# Designing a minibinder against a chloroplast cytidylyltransferase

The target was the chloroplastic 2-C-methyl-D-erythritol 4-phosphate cytidylyltransferase of flowering plants, and the binder was an 86-residue helical miniprotein. All structures and binding effects described here were computed, and none was measured.

Target sequence: MVGKQQPTTNTKSPFEALSTTENKPATPTVITNGMIREEDDVGRRSVAKRAGSESVKEKSVSVILLAGGKGKRMGASMPKQYLPLLGQPIALYSFYTFSHMIEVKEIVVVCDPSYKDIFQEIQTKWLVLLSDTKEKIHVDLKFAFPGKERQDSVYSGLQAVDLNSELVCIHDSARPLVTPGDVKKVLKDGWLNGAAVLGVPAKATIKEANSESFVVRTLDRKTLWEMQTPQVIKPELLKEGFELVNREGLEVTDDVSIVEHLKHPVYITEGSYTNIKVTTPDDLLLAERILSTS

Starting binder sequence: SSSKKVLFRIADALEDISKKVKDKDLKKRLNDSIKKLRDAVRNDSSKLKDVIRELIEVVKELMKEQPNEYLYLQLIIRLLEEIIKQ

Computed backbone of the complex, before any changes:
């Protein structure tokens, strides 16, 4: 018999964002690389409080939203996370989700400055509408420059994170469909374990291959997971991981791999197969269908 | 009260979006629903919740016709739903 504690469903409504810091330039103290974040239930016998209060505190999470890409001034084609999904840039969907979660204190958008206006303008529209509501949400909006590699962009965002934040929530803005329910789950697991990542069980059969393109073995799919974002890490752990990685020139893949170098365990929170990364036109069509059925 | 203020702000926001609506039937239904909302709020009407439920359905149609307002209209629907729960 498997009596495991399960998180509640993902049907909870998101919350509202209210920022008091719009129009604030990227602060000088945060300039990095150049420019300026469940029980229910249940229950059964036990009840209660098994393990005490395990919830993530209000306004304790800093989100690093990875929205990098070449800026408009460089004449490049529009980066994929700014392509429209149902008429609005893909990056705004997860920005909306985080902006309306009570756990989130701030969002550090890592992007070329030429894209700052789309985040600032929509936040202003939301704040006007939310004025005087009980769902007044204060989510501070900050910006940081993208780096050369993913880990450099995360590092840039980390320099802007509030010193008092209890969790850093790192999210790829090309994943517009993450739900507030799944975010709450991975935040809780990151708080409890120090580091957590959303993932789903691998569906495909996966083969190990040699350099000559022959199968070496079929991997046991029962133990394989596809990684997603958010990836949630306590700030001191993330800083410690970066110190090690930078000092020793270690290879980094996803965000939690930084703390794997410290030999710190990383928990996998089961997410949803609908939390797709949008990289192709077919992905856009799938994302539209998912939104229409939710 | 603060619910009244939110409902008038929603009416104003939807009126601004209505100016962009090209479907004449939807535009008329939206404008009619906005007027009903304002009247119900001003008169403290006992039918306010029914008016809001009707408005939500029109806004769902509006989301299809005005995709560039999707997230903003989604926020409006959420606020309307919270007010009905009161």
């Amino acid at each position: 018999m498997v009596g495991k504690q399960q998180p509640t469903t993902n049907t909870k409504s998101p919350f509202e964002a209210l920022s008091t810091t719009e129009n604030k330039p990227a602060t000088p103290t945060v300039i990095t690389n150049g420019m300026i974040r469940e029980e229910d239930d249940v229950g059964r016998r036990s009840v209660a409080k098994r393990a005490g209060s395990e919830s993530v505190k209000e306004k304790s999470v800093s989100v690093i939203l990875l929205a990098g890409g070449k800026g408009k001034r460089m004449g490049a084609s529009m980066p994929k996370q700014y392509l429209p999904l149902l008429g609005q840039p893909i990056a705004l969907y997860s920005f909306y989700t985080f902006s309306h979660m009570i756990e989130v204190k701030e969002i550090v958008v890592v992007c070329d400055p030429s894209y700052k206006d789309i985040f600032q303008e929509i936040q202003t529209k939301w704040l006007v509408l939310l004025s005087d509501t009980k769902e007044k949400i204060h989510v501070d909006l900050k910006f940081a420059f993208p780096g050369k590699e993913r880990q450099d962009s995360v590092y840039s965002g980390l320099q802007a994170v509030d010193l008092n934040s209890e969790l850093v929530c790192i999210h790829d803005s090309a994943r517009p469909l993450v739900t507030p329910g799944d975010v709450k789950k991975v935040l809780k697991d990151g708080w409890l374990n120090g580091a957590a990542v959303l993932g789903v069980p691998a569906k495909a059969t996966i083969k190990e291959a040699n350099s000559e393109s022959f199968v070496v073995r079929t991997l046991d799919r029962k133990t394989l997971w596809e990684m997603q974002t958010p990836q949630v890490i306590k700030p001191e752990l993330l800083k410690e991981g970066f110190e090690l990685v930078n000092r020793e020139g270690l290879e980094v893949t996803d965000d939690v791999s930084i703390v794997e170098h410290l030999k710190h365990p990383v928990y996998i929170t089961e997410g949803s197969y609908t939390n797709i990364k949008v990289t192709t036109p077919d992905d856009l069509l799938l994302a539209e269908r998912i939104l229409s059925t939710s | 009260s603060s619910s009244k203020k939110v409902l008038f702000r929603i009416a104003d926001a939807l009126e601004d979006i209505s100016k962009k609506v090209k479907d004449k039937d939807l535009k008329k239904r939206l404008n009619d629903s906005i007027k009903k909302l304002r009247d119900a709020v001003r008169n403290d009407s006992s039918k306010l919740k029914d008016v809001i439920r009707e408005l939500i359905e029109v806004v769902k149609e509006l989301m299809k016709e005005q995709p560039n307002e999707y997230l903003y209209l989604q926020l409006i629907i959420r606020l309307l739903e919270e007010i009905i729960k009161q």

The starting design met the target mainly through helix 4. Binder residues Leu71, Tyr72, Leu75, Ile76 and Leu79 lay against a largely hydrophobic helical surface that included target Leu92, Tyr93, Tyr96, Ile122, Trp126, Leu129 and Leu130. Binder Glu69 formed a salt bridge with target Lys125, and Arg9, on helix 1, formed another with target Asp132.

Each mutation below was made in the binder. Every mutant was compared with its parent, the best design up to that point.

## 1. Asn68Asp

Asn68, on helix 4, only grazed the target loop of Leu86, Gly87 and Gln88. With aspartate there, predicted affinity was essentially unchanged, and the parent was kept. The new side chain was just as peripheral, which probably explains why its charge mattered little. Elsewhere, binder Arg78 lost contact with target His100.

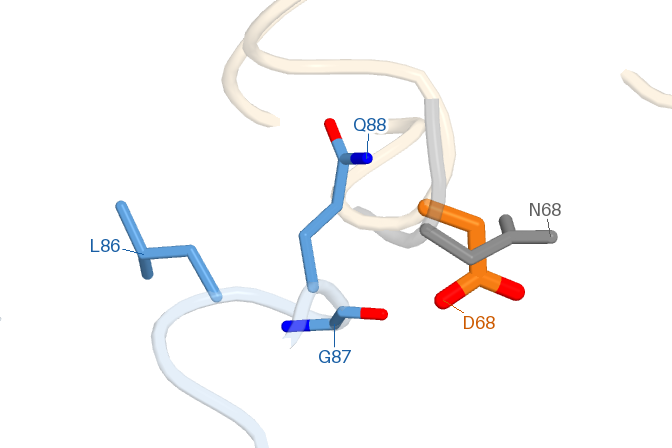
Asn68Asp beside target Leu86, Gly87 and Gln88, with the old side chain in gray, the new one in orange and target residues in blue. Throughout, dashed lines are the polar contacts of just the one model drawn; the text follows the consensus of the predictions, so the two can differ.

## 2. Glu82Ala

Glu82, late in helix 4, sat near the like charge of target Glu135. The alanine mutant scored level with the parent and was set aside. Ala82 only brushed Glu135, and binder Arg9 gained a hydrogen bond to the backbone of target Leu129. Any repulsion between the glutamates was apparently too weak for its removal alone to help.

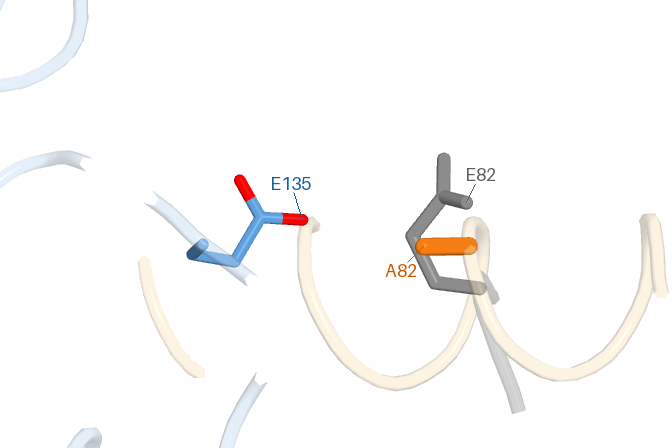
Glu82Ala with target Glu135.

## 3. Arg78Lys

Arg78, on helix 4, rested against target His100. Substituting lysine left predicted affinity about the same, so arginine stayed. Lys78 kept the positive charge but made only a glancing contact with target Tyr96, suggesting that the His100 contact contributed little in this parent.

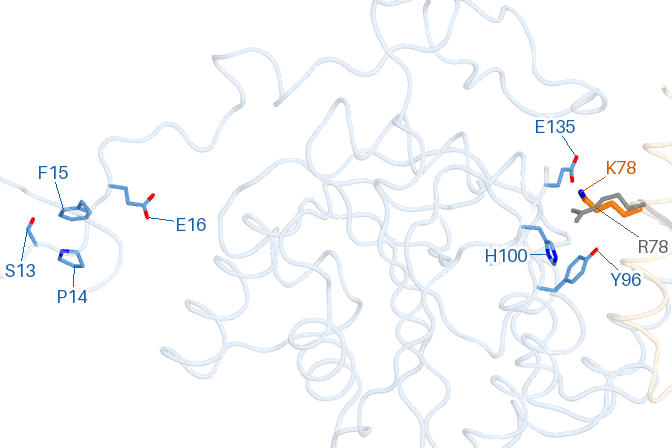
Arg78Lys with target residues including Tyr96, His100 and Glu135.

## 4. Leu71Met

Leu71 nestled among target Gln88, Leu92, Tyr93, Tyr96 and Ile122, and its backbone hydrogen-bonded to Gln88. Predicted affinity fell with methionine, and the mutation was dropped. Met71 still reached Leu92, Tyr93 and Tyr96, but not Gln88 or Ile122. The backbone hydrogen bonds from binder positions 70 and 71 to Gln88 disappeared, while one formed from Asn68. An unbranched, flexible chain probably filled this pocket less snugly than leucine.

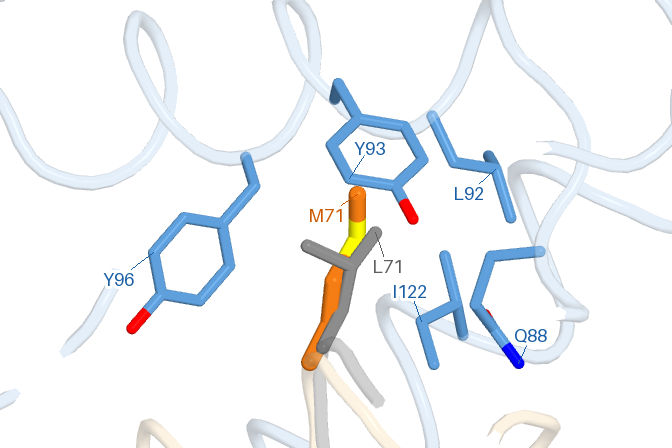
Leu71Met among target Gln88, Leu92, Tyr93, Tyr96 and Ile122.

## 5. Tyr70Arg

Tyr70 lay against target Leu86 and Tyr93, with a backbone hydrogen bond to Gln88. The arginine mutant scored above the parent and replaced it. Arg70 preserved those interactions and also leaned on Gln88, while binder Gln74 came into contact with target Tyr96. Arginine's long aliphatic stem and polar tip may suit this partly polar rim better than a rigid ring.

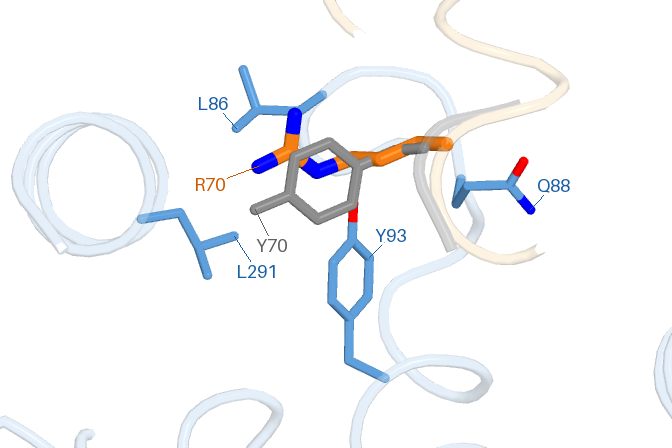
Tyr70Arg with target Leu86, Gln88, Tyr93 and Leu291.

## 6. Leu71Ala

In the Tyr70Arg parent, Leu71 still occupied the pocket lined by target Gln88, Leu92, Tyr93, Tyr96 and Ile122. Predicted affinity was far lower with alanine, so leucine remained. Ala71 touched Ile122 and made a backbone hydrogen bond to Gln88, but the binder shifted. Its Arg70 lost the backbone hydrogen bond to Gln88, and its Leu75 left target Leu130. A methyl group was probably too small to anchor the helix.

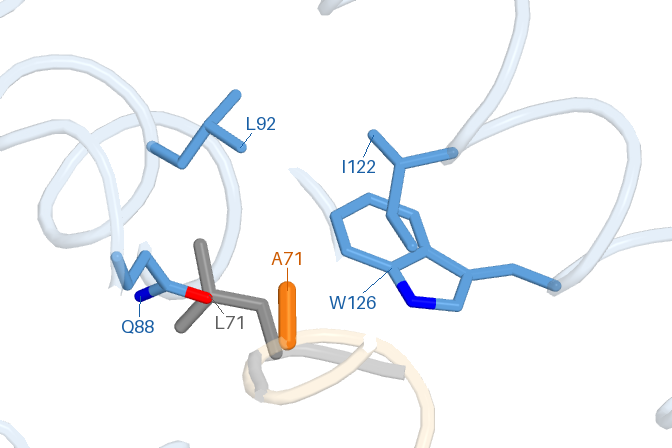
Leu71Ala with target Gln88, Leu92, Ile122 and Trp126, the old binder superimposed on the new pose.

## 7. Leu79Phe

Leu79, on helix 4, contacted target Leu129 and Leu130. Phenylalanine made no appreciable difference to predicted affinity and was not adopted. The ring kept only the Leu130 contact, and a salt bridge that binder Arg78 made with target Glu135 in this parent was lost. The site seemed to tolerate extra hydrophobic bulk without rewarding it.

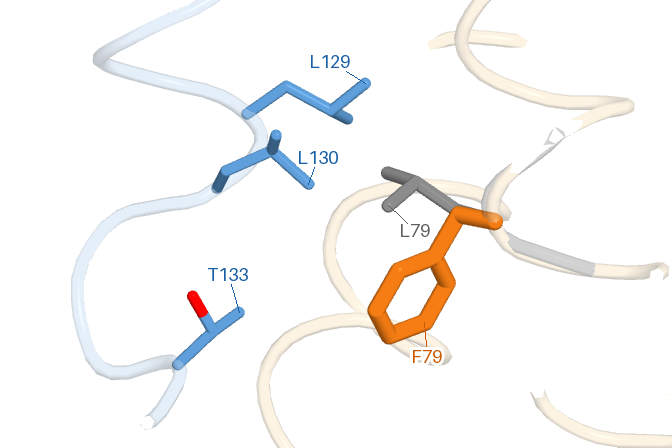
Leu79Phe near target Leu129, Leu130 and Thr133.

## 8. Gln74Met

Gln74, on helix 4, lay against the ring of target Tyr96. This mutant scored about the same as the parent, which was retained. Met74 made the same contact, and the salt bridge from binder Arg78 to target Glu135 again disappeared. Side chains of similar length could apparently cover Tyr96 whether polar or not.

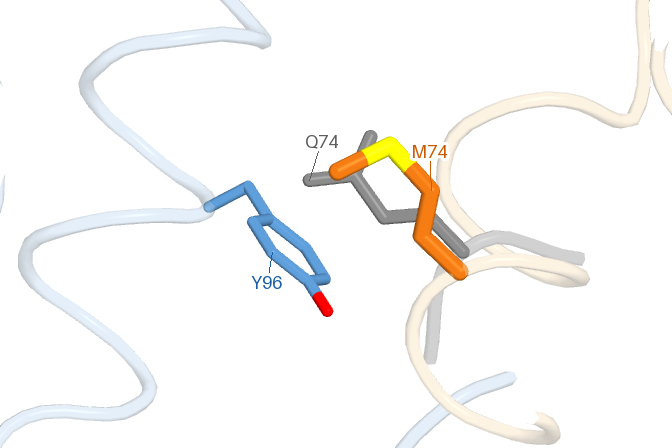
Gln74Met with target Tyr96.

## 9. Lys5Arg

Lys5, on helix 1, touched target Asp132. Predicted affinity held steady with arginine, and lysine was kept. Arg5 maintained the contact and added a salt bridge to Asp132. Ion pairs at an interface edge compete with water, which may be why this one brought no clear gain.

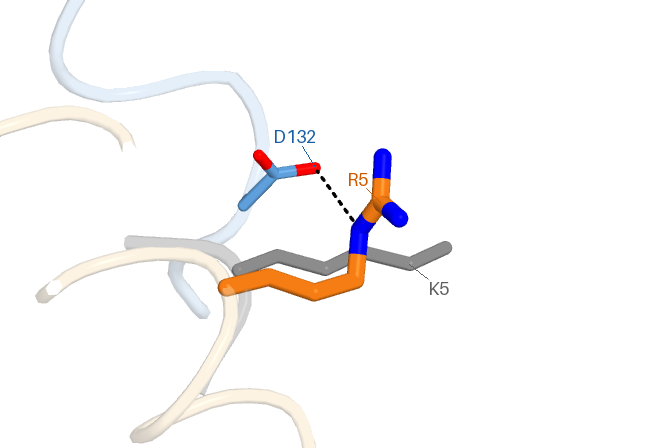
Lys5Arg with target Asp132.

## 10. Leu75Phe

Leu75, in the middle of helix 4, was surrounded by target Tyr96, His100, Trp126, Leu129 and Leu130. With phenylalanine, predicted affinity rose, and Tyr70Arg/Leu75Phe became the parent. Phe75 had the same neighbors, so the gain probably came from a ring filling this aromatic-lined hollow more fully. Binder Ser2 also reached target Thr133, and binder Arg78 traded its salt bridge with Glu135 for a hydrogen bond to the His100 backbone.

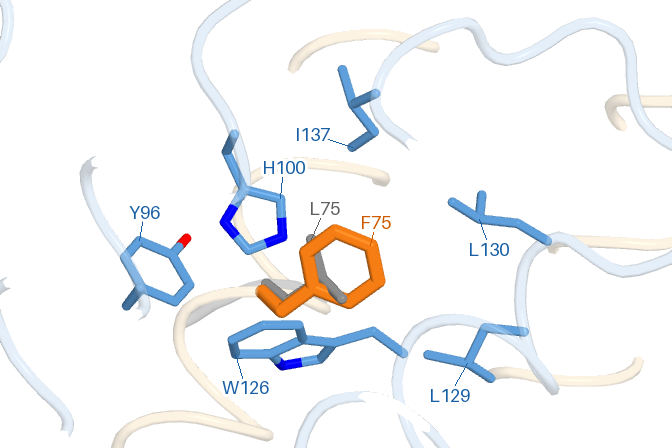
Leu75Phe among target Tyr96, His100, Trp126, Leu129, Leu130 and Ile137.

## 11. Phe75Trp

Phe75 contacted target Tyr96, His100, Trp126, Leu129 and Leu130. The tryptophan mutant scored below the parent and was discarded. Trp75 reached Ile137 and hydrogen-bonded to the Trp126 backbone, but gave up Tyr96 and Leu129. Binder Arg70 also stopped leaning on target Gln88. The hollow seemed to have a size optimum, with the indole too bulky to sit as phenylalanine had.

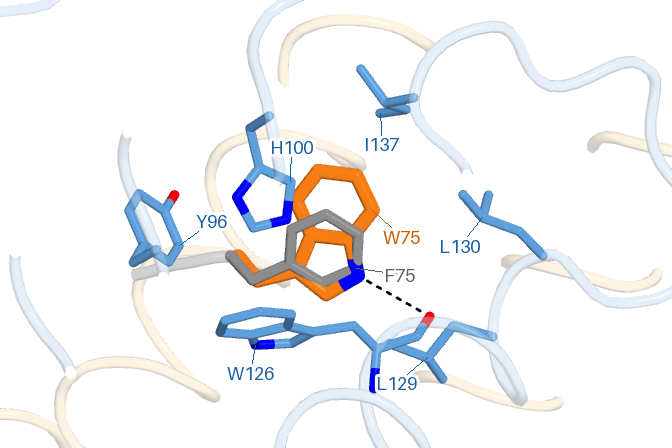
Phe75Trp among target Tyr96, His100, Trp126, Leu129, Leu130 and Ile137.

## 12. Leu71Glu

Glutamate was placed where Leu71 met target Gln88, Leu92, Tyr93, Tyr96 and Ile122. Predicted affinity fell steeply, and the parent stood. The mutant could not be placed reliably on the target, so its contacts were unknown. Burying a carboxylate in a mostly nonpolar pocket is costly, and that was the likely cause.

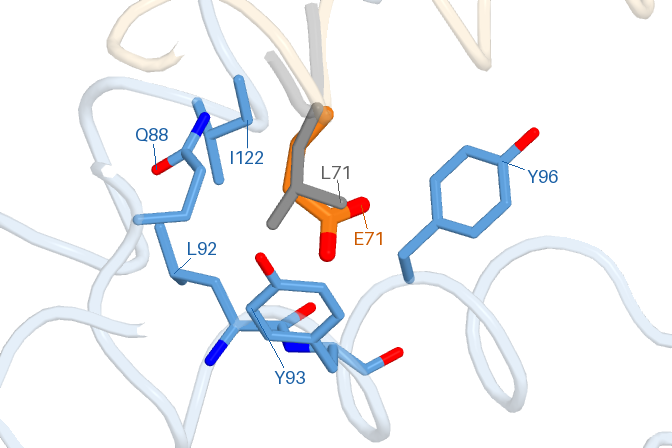
Leu71Glu with target Gln88, Leu92, Tyr93, Tyr96 and Ile122.

## 13. Glu82Lys

In this parent, Glu82 had no persistent contact with the target. Predicted affinity was higher with lysine, making Tyr70Arg/Leu75Phe/Glu82Lys the new parent. Lys82 formed a salt bridge with target Glu135, and binder Lys5 gained contact with target Thr133. Since alanine had changed little in an earlier parent, the benefit probably came from adding attraction more than from removing the acid.

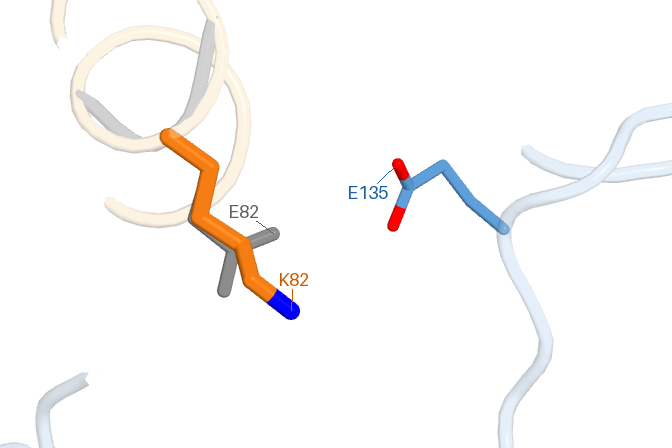
Glu82Lys with target Glu135, the old binder superimposed on the new pose.

## 14. Leu71Val

Leu71 now sat against target Gln88, Leu92, Tyr93 and Tyr96. Valine scored far below this parent and was not carried forward. Val71 touched Gln88, Tyr96 and Ile122 but missed Leu92 and Tyr93, while binder Phe75 regained a contact with Tyr96 that the parent lacked. Valine is shorter than leucine and less comfortable in a helix. Together with the other substitutions here, it suggested that the pocket required leucine's reach and shape as well as hydrophobicity.

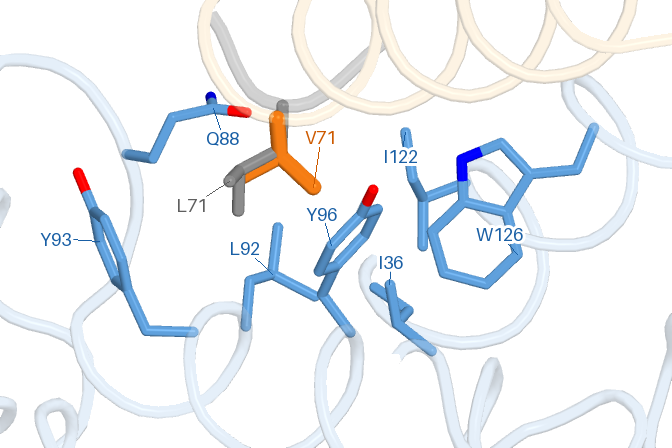
Leu71Val with target residues including Gln88, Leu92, Tyr93, Tyr96 and Ile122.

## 15. Tyr72Asp

Tyr72, on helix 4, lay across target Lys125 and Leu129. Aspartate sent predicted affinity sharply lower, so tyrosine stayed. Asp72 touched Lys125 and formed a salt bridge with it, but the Leu129 contact vanished, as did the bridge from binder Glu69 to Lys125. Binder Phe75 again picked up Tyr96. The mutation appeared to exchange one ion pair for another while sacrificing the ring's nonpolar coverage.

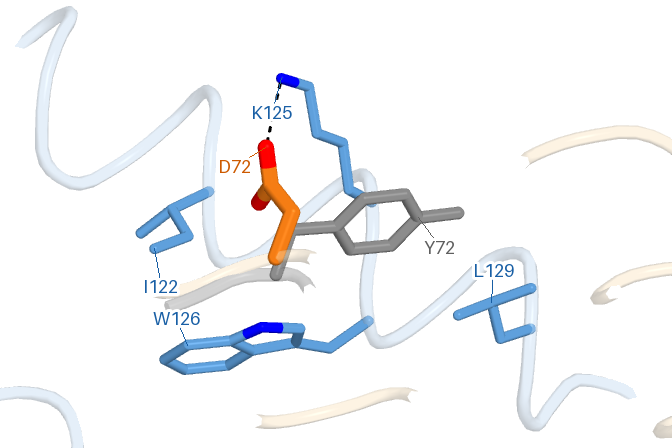
Tyr72Asp with target Ile122, Lys125, Trp126 and Leu129.

## 16. Ala13Gly

Ala13, on helix 1, made only marginal contact with target Leu129. The glycine mutant scored on a par with the parent, and alanine was retained. Gly13 had no lasting target contact, so the methyl group had probably contributed little.

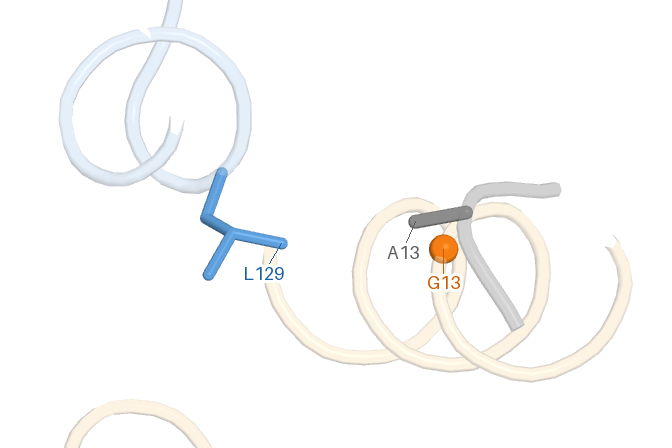
Ala13Gly near target Leu129.

## What the predictions favored

The best design was Tyr70Arg/Leu75Phe/Glu82Lys. Its predicted affinity was far higher than that of the starting design, and its interface was modelled with confidence.

Final binder sequence: SSSKKVLFRIADALEDISKKVKDKDLKKRLNDSIKKLRDAVRNDSSKLKDVIRELIEVVKELMKEQPNERLYLQFIIRLLEKIIKQ

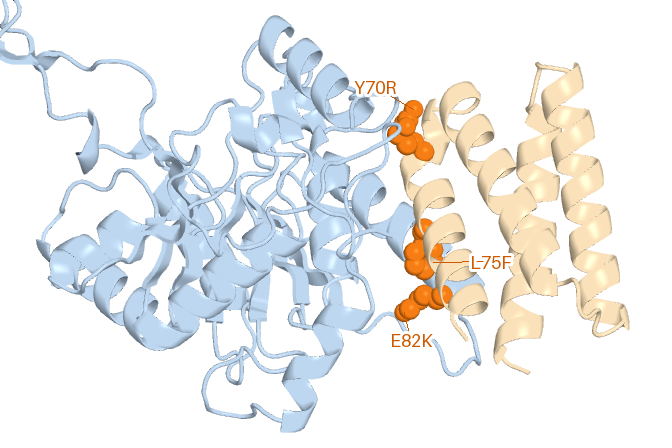
The final complex, with the target in pale blue, the binder in pale orange and the side chains that differ from the start as orange spheres.

In the final model, the binder also engaged a loop near the target's N-terminus. Binder Lys60, Met63, Gln74 and Ile77 contacted target Met35, Arg70 hydrogen-bonded to the Gly34 backbone, and Arg78 paired with Glu38. No mutant isolated the value of these contacts.

Overall, the predictions favored a hydrophobic face on helix 4 with carefully sized side chains. Binder position 71 needed leucine against target Leu92, Tyr93 and Tyr96. Position 75 did best with phenylalanine beside target His100, Trp126 and Leu129, and position 72 preferred tyrosine across target Lys125 and Leu129. At the edges, long basic side chains were favored: arginine at 70, by target Leu86 and Gln88, and lysine at 82, opposite target Glu135. Binder positions 5, 13, 68, 74, 78 and 79 tolerated the substitutions tried.

The changes to avoid were a smaller, unbranched or acidic side chain at 71, tryptophan at 75 and aspartate at 72. In these models, a new hydrogen bond or salt bridge did not make up for lost nonpolar packing at the center of the interface.